# Side-chain replacements in a minibinder against a DUF1877 protein

The target was a DUF1877 domain-containing protein from Actinomycetes.

Target sequence: MGIRYYAYAFDSDQTEKALADPLTVIGSDPLADALGLEPGFTHGVTDFRQSLPERDFLYLDKAWQHLQRLTARRSSGAGARAAYRMFEGQVTNTDGGFTWRPWVRALPPHEVEPIARDLETISDADIEAGLGGFCSSSQSLESELAYATQFLHRARDFADAVASEGRGFAYMIG

Starting binder: GRTLTPEQIRDLVESRLRRRVFRLSREGIPVSEREAQRIFDEFIARNSDFFNQPEPVSEEEAGRIYQEGDEFFRRRVQ

Co-folded model of the target and the binder:
């Protein structure tokens, strides 16, 4: 299943609009945005967006599941990390097959700051602990660790950029 | 130019159909999961030679297939 994560930054003056309906700030073709496809792909009948700068758009591929698990519980067991707010969600399967309803959420500027700070504190040991229970071999663990780490760094950089500019962001899991 | 793999294009087409179905549902025009799956599987089957090739394709060829897929979906979900 190709369930992927996309996020779009929005300026603070769009916060009420984004909270009322996150889809107003999310691109119409997020996977095309993630792959940086040219406008000509969608001539005529579909809206198609170009790649956005990294400070404006985050693509996590399927790694969002690792980051969700990592942030859902601190290694201490004290509950969810602050960063869980940006990875929380599940698609809704209506018939248990091909079609699903995506999860969407808008995060106002004031919620991004604690997320950005939390992402900066996630250590290699935290990543390994979060993944160790789901891998069947040391080779599988090493590969999944590298994958999750790469996208954690992208998420960290994105959240830091959004926070530093006093912006919010909306994300879609789907 | 850039090249894309048939798998990337399959993912793009699949994602586009899902976005169409979701947008229609919000507009009060539901498309069942079974119908969406049938439409997608039919498009893939009609283009099986393209999707089964191992080689990356040009961005231009990828765009033609993507646009054909989106048009195929549009006619069948409306």
């Amino acid at each position: 299943m190709g369930i992927r994560y996309y996020a779009y930054a929005f300026d603070s003056d769009q916060t009420e609009k984004a909270l009322a309906d996150p889809l107003t700030v999310i691109g119409s073709d997020p996977l095309a945005d993630a792959l940086g496809l040219e406008p000509g792909f969608t001539h005529g009948v579909t809206d198609f967006r170009q790649s956005l700068p990294e400070r404006d758009f985050l693509y996590l591929d399927k790694a969002w599941q690792h980051l969700q698990r990592l942030t859902a519980r601190r290694s201490s067991g004290a509950g969810a990390r602050a960063a869980y707010r940006m990875f929380e969600g599940q698609v809704t399967n209506t018939d248990g097959g091909f079609t699903w309803r995506p999860w969407v959420r808008a995060l106002p500027p004031h919620e991004v700051e604690p997320i950005a700070r939390d992402l900066e504190t996630i250590s290699d040991a935290d990543i390994e602990a979060g993944l160790g229970g789901f891998c069947s071999s040391s080779q599988s663990l090493e590969s999944e660790l590298a994958y999750a780490t790469q996208f954690l760094h992208r998420a960290r950089d994105f959240a830091d950029a959004v926070a530093s500019e006093g912006r919010g962001f909306a994300y879609m899991i789907g | 130019g850039r090249t894309l793999t048939p798998e990337q294009i399959r993912d793009l087409v699949e994602s586009r159909l899902r976005r169409r179905v979701f947008r229609l549902s919000r507009e009060g025009i539901p498309v069942s999961e079974r119908e969406a799956q049938r439409i997608f599987d039919e498009f893939i089957a009609r283009n099986s030679d393209f999707f089964n090739q191992p080689e990356p394709v040009s961005e231009e060829e990828a765009g033609r297939i993507y646009q054909e897929g989106d048009e195929f979906f549009r006619r069948r979900v409306q």

All structures and binding effects described here were predicted by computation, and none was measured.

## A36Q/E71W

The first variant enlarged binder A36 in helix 2 and E71 in helix 3, neither of which had a steady contact with the target. It ranked lower than the starting design, which remained the incumbent. The binder could no longer be placed reliably on the target, so the contacts offered no explanation, and either replacement could have been responsible.

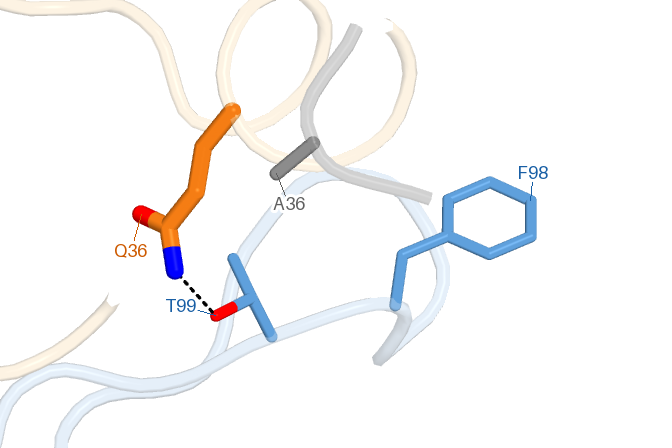
Binder A36Q near target F98 and T99, with the old side chain gray, the new one orange and target residues blue. In every panel, a dashed line is a polar contact in that particular model; a bond that most other predictions lack is treated as absent in the text.

## R16Q/R18P

In binder helix 1, R16 grazed target S28 and D29, while R18 lay against target F98 and W100. Replacing them with glutamine and proline gave a predicted loss. No dependable binding mode emerged. Proline lacks the amide hydrogen that a helix needs and may have distorted this one, although its effect was not separated from that of R16Q.

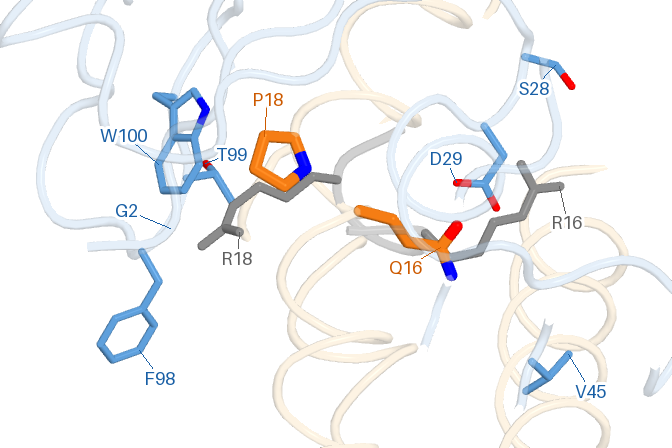
Binder R16Q/R18P with target S28, D29, F98 and W100 among the surrounding residues.

## R20K

Binder R20, in helix 1, had no persistent partner on the target and was exchanged for lysine. The variant ranked higher and became the incumbent. K20 kept the positive charge and likewise made no steady contact, so the interface did not explain the gain.

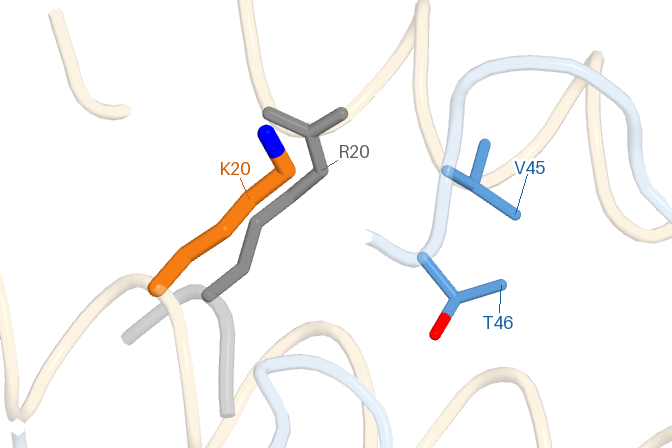
Binder R20K shown with target V45 and T46.

## L4I

L4, in the binder's N-terminal loop, rested on target L37 and F41. Its replacement by isoleucine was predicted to be damaging. I4 held neither contact, binder R2 lost its hydrogen bond to the backbone of target G36, and binder F22 left target R101. Since the two side chains are similarly hydrophobic, the likely problem was shape: isoleucine branches closer to the backbone.

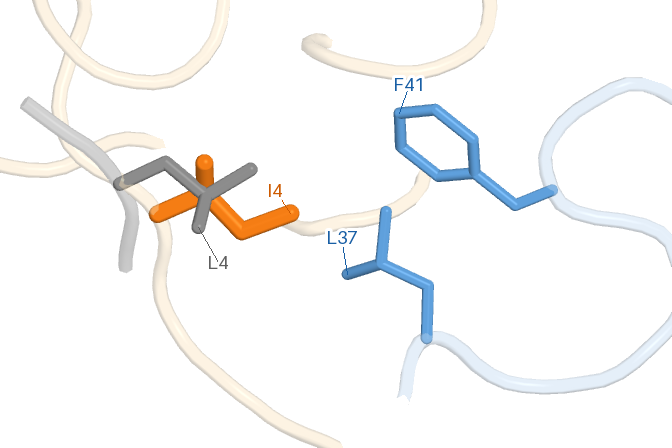
Binder L4I beside target L37 and F41.

## D11E/Y66L

Binder D11, in helix 1, formed a salt bridge with target R4. Binder Y66, in helix 3, hydrogen-bonded to target D29 and leaned on T42 and V45. Together, D11E and Y66L produced a large predicted loss.

E11 preserved the salt bridge, whereas L66 lost touch with the target. New contacts elsewhere, including a salt bridge from binder R16 to target D29, did not compensate. Removal of the tyrosine ring and hydroxyl seemed the likelier cause, but the longer acid may also have had a cost.

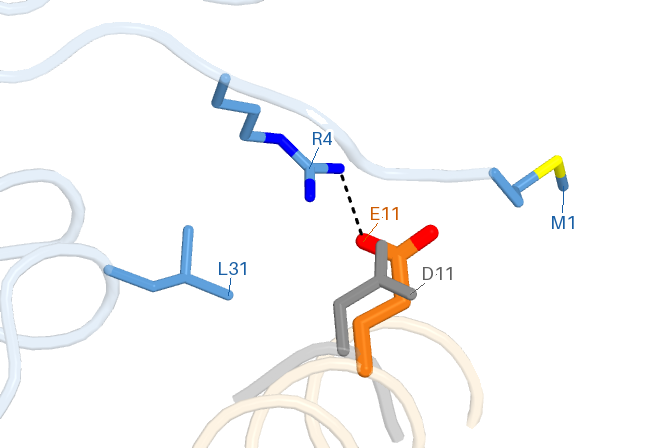
Binder D11E with target M1, R4 and L31.

## Q37Y

Tyrosine replaced binder Q37, a helix 2 residue that sat against target F98. This variant ranked below the incumbent. Y37 only brushed target F98 and T99, the binder shifted, and binder E14 lost its own contact with F98. The rigid ring apparently fitted this target loop less well than the flexible amide had.

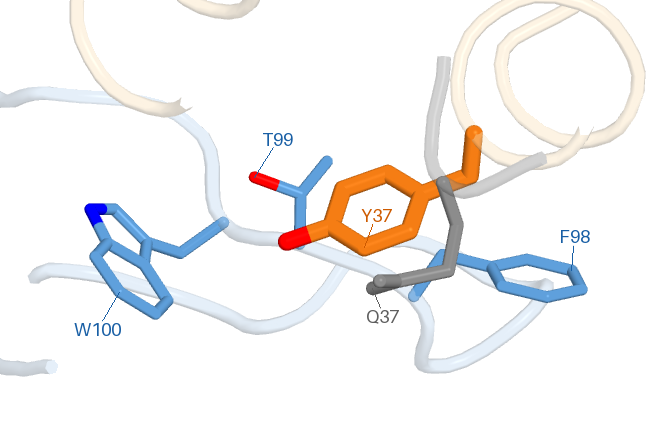
Binder Q37Y near target F98, T99 and W100.

## E14P/E33D

Binder E14, in helix 1, touched target M1 and F98, and binder E33, in helix 2, hydrogen-bonded to target T99. Changing them to proline and aspartate was predicted to be severely damaging.

In the shifted complex, P14 had no steady contact, while D33 met target W100 and formed a salt bridge with R101. Because the aspartate still found partners, suspicion fell mainly on the proline, which could have both bent helix 1 and removed its contacts at that position.

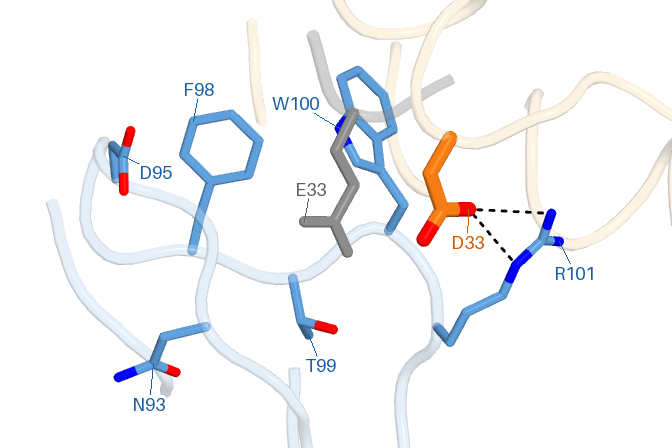
Binder E33D with target N93, D95 and F98 through R101.

## R16F/A36W

Aromatic side chains replaced binder R16, which lightly touched target S28, D29 and V45, and binder A36, which had no regular contact. The variant ranked far lower. F16 merely skimmed target D29 and T46, and W36 skimmed F98, while binder E14 and F40 both lost their packing against that target phenylalanine. The added bulk seemed to disrupt existing contacts without finding a pocket of its own.

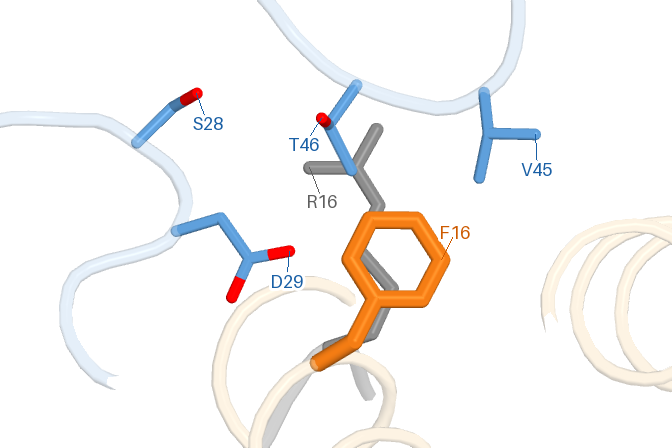
Binder R16F with target S28, D29, V45 and T46.

## L4E/E14I

This variant put an acid at binder L4, the partner of target L37 and F41, and a hydrophobic residue at binder E14, the partner of target M1 and F98. A large predicted loss followed, with no trustworthy model of the complex. A carboxylate would be expected to suit the nonpolar L37/F41 surface poorly, but E14I could have contributed as well.

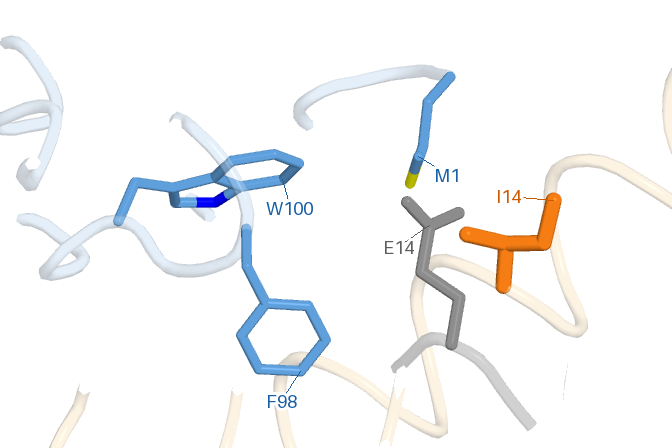
Binder E14I with target M1, F98 and W100.

## L17E/E33D

Binder L17, in helix 1, had no steady target contact and became glutamate, while binder E33, hydrogen-bonded to target T99, was shortened to aspartate. The pair was predicted to be advantageous and joined R20K in the incumbent.

The binder settled into a different position. E17 only grazed target W100, but D33 kept the bond to T99 and added one to the W100 backbone. Binder S15 now hydrogen-bonded to target Y6, and binder R18 reached target I3 and the T99 backbone, although some packing elsewhere was lost. The shorter acid may have seated the binder more closely against this loop. E33D had also appeared in the much lower-ranked E14P variant, however, so the credit belonged to the combination.

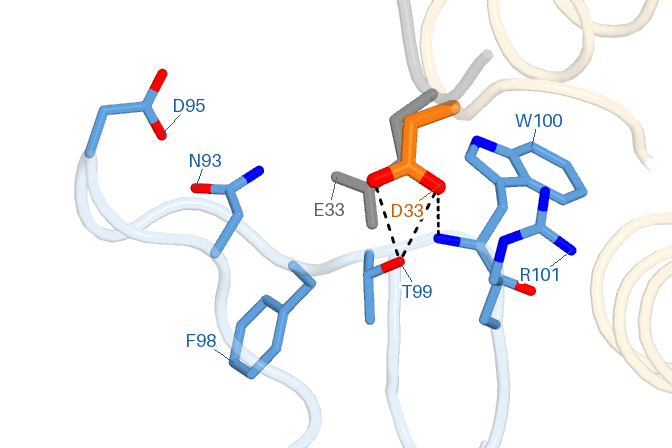
Binder E33D alongside target N93, D95, F98, T99, W100 and R101.

## V21M/F22V

Further along binder helix 1, V21 touched target R101, and F22 covered target L23, P102 and V104. With methionine at 21 and valine at 22, the design ranked far below the incumbent.

M21 lay against target F98 and T99, and V22 made only glancing contact with W100 and P102. The binder moved, breaking the bond from its S15 to target Y6. Valine was probably too small for the hydrophobic patch that the ring had covered, though methionine may also have encouraged the shift.

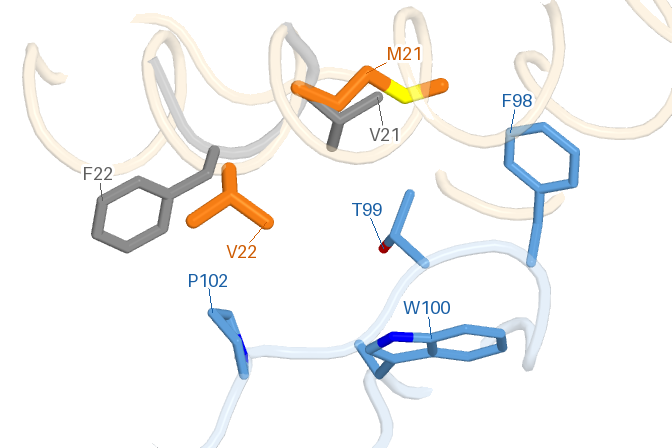
Binder V21M/F22V with target F98, T99, W100 and P102, the old binder superimposed on the new pose.

## F40L

Binder F40, in helix 2, rested against target W100. Leucine in its place gave a predicted loss. L40 contacted target F98 instead, and as the binder shifted, its E14, S15 and R18 lost their contacts with target W100, Y6 and I3, respectively. This single replacement suggested that an aromatic ring against W100 helped to hold helix 1 in position too.

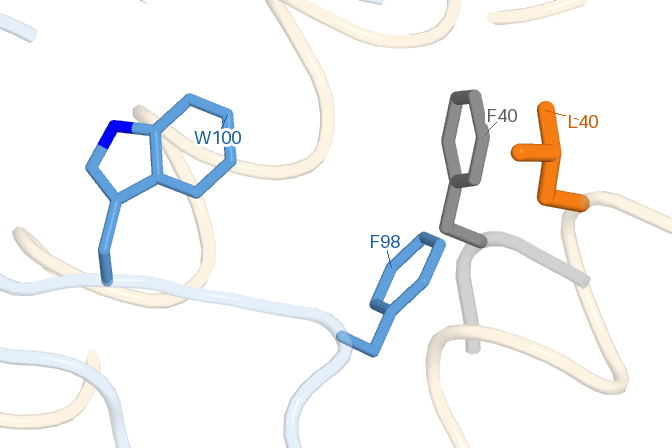
Binder F40L with target F98 and W100.

## I9V/K20R

In helix 1, binder I9, which touched target F41, was trimmed to valine, and binder K20, still without a steady partner, returned to arginine. The result was a predicted gain, and both replacements were carried forward. Neither new side chain made a lasting target contact, leaving the gain unexplained. Since lysine had earlier ranked above arginine at 20, either I9V supplied the benefit or the preference at 20 depended on context.

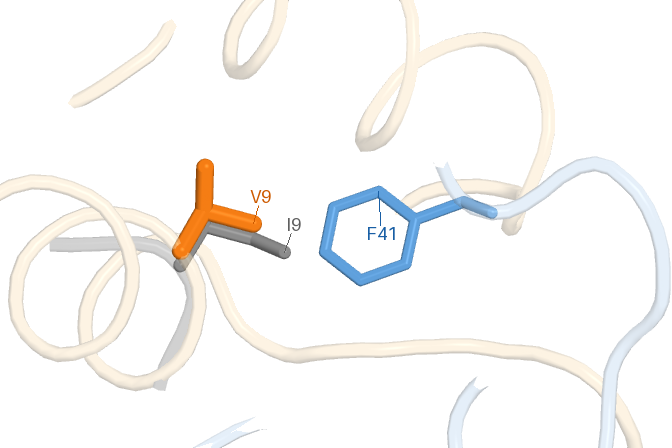
Binder I9V near target F41.

## G63F/Y66L

In binder helix 3, G63 was only just in contact with target F41, while Y66 touched F41 and hydrogen-bonded to target D29. The G63F/Y66L variant ranked lower.

Both new side chains packed against target F41, and binder R16 paired with D29. The tyrosine's hydrogen bond was gone, however, as were those from binder S15 to target Y6 and from binder R19 to the target L23 backbone. Hydrophobic packing apparently could not substitute for these polar contacts. Both variants containing Y66L had lost ground, although neither tested it alone.

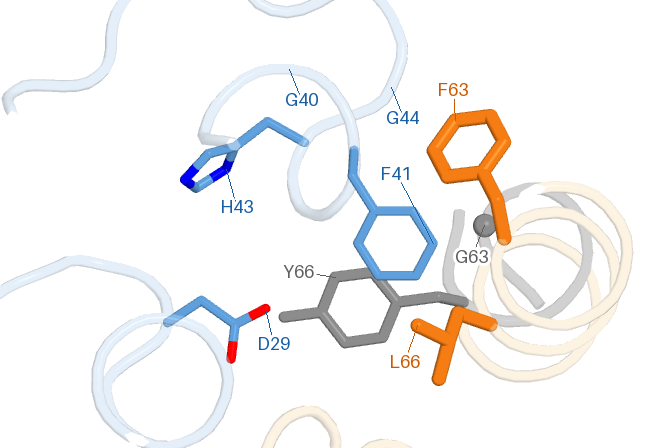
Binder G63F/Y66L with target D29, G40, F41, H43 and G44.

## S15A/R19K

Binder S15 hydrogen-bonded to target Y6 and touched L31. One helical turn away, binder R19 bonded to the backbone of target L23, I26 and G27 and also lay against S28, P30 and M172. Alanine and lysine at these positions were predicted to be strongly damaging.

A15 scarcely reached target L31, K19 retained only P30, and the binder shifted. Alanine has no hydroxyl, and a lysine amine cannot span backbone carbonyls as a broad guanidinium group can. Both seemingly mild replacements therefore probably removed bonds that oriented helix 1.

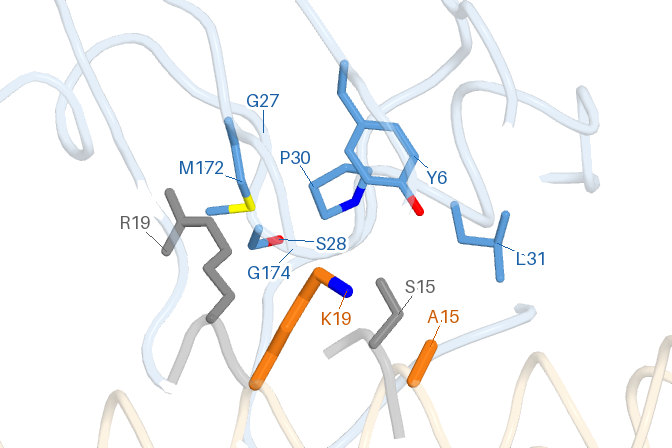
Binder S15A/R19K with target Y6, G27, S28, P30, L31 and M172.

## L12R/F22Y

Binder L12, in helix 1, nestled among target L31, A32, L35, L37 and F41, and binder F22 lay on target L23, P102 and V104. Introducing arginine and tyrosine, respectively, brought a predicted loss.

Y22 kept the same partners. R12 formed a salt bridge with target D29 but retained only L31 from the hydrophobic cluster, and the bond from binder S15 to target Y6 disappeared. Placing a charge at this nonpolar site was the more plausible cause, though a cost from the tyrosine hydroxyl could not be excluded.

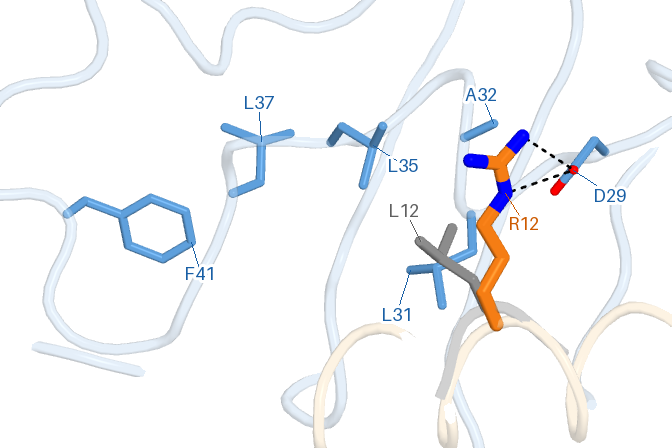
Binder L12R with target D29, L31, A32, L35, L37 and F41.

## The final design: I9V/L17E/E33D

The best design overall was the incumbent established by I9V/K20R. With position 20 restored to arginine, it differed from the start by I9V/L17E/E33D. It ranked far higher than the starting binder, and its interface was predicted with confidence.

Final binder: GRTLTPEQVRDLVESRERRRVFRLSREGIPVSDREAQRIFDEFIARNSDFFNQPEPVSEEEAGRIYQEGDEFFRRRVQ

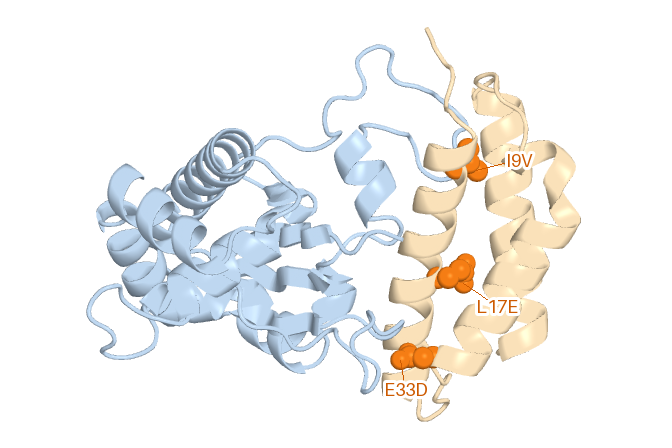
The whole final complex, with the target pale blue, the binder pale orange and the I9V/L17E/E33D side chains as orange spheres.

## What the predictions favored against this target

Binder helix 1 carried most of the modelled interface. The predictions favored leucine at 12 for the hydrophobic cluster around target L31 and L35, and an aromatic ring at 22 for target L23, P102 and V104. Between them, binder S15 offered a hydroxyl to target Y6, binder R18 lay against target I3 and W100, and binder R19 bonded to exposed target backbone. Salt bridges from binder D11 to target R4 and from binder R26 to target D21 flanked this stretch.

In helix 2, the favored arrangement put a short acid at binder 33 against target T99 and the W100 backbone, with phenylalanine at 40 against W100. Elsewhere, the predictions preferred leucine at binder 4 for target L37 and tyrosine at binder 66 for target D29 and F41. Single replacements supported keeping binder L4, Q37 and F40, whereas the other preferences were inferred from paired replacements or contacts alone.

The lower-ranked variants argued against proline in helix 1, charges facing the target's L37/F41 surface, large rings at binder 36 or 37, and trading hydrogen-bonding side chains for nonpolar ones. A new salt bridge or extra packing was generally not enough to earn a predicted gain when it came at the expense of these anchors.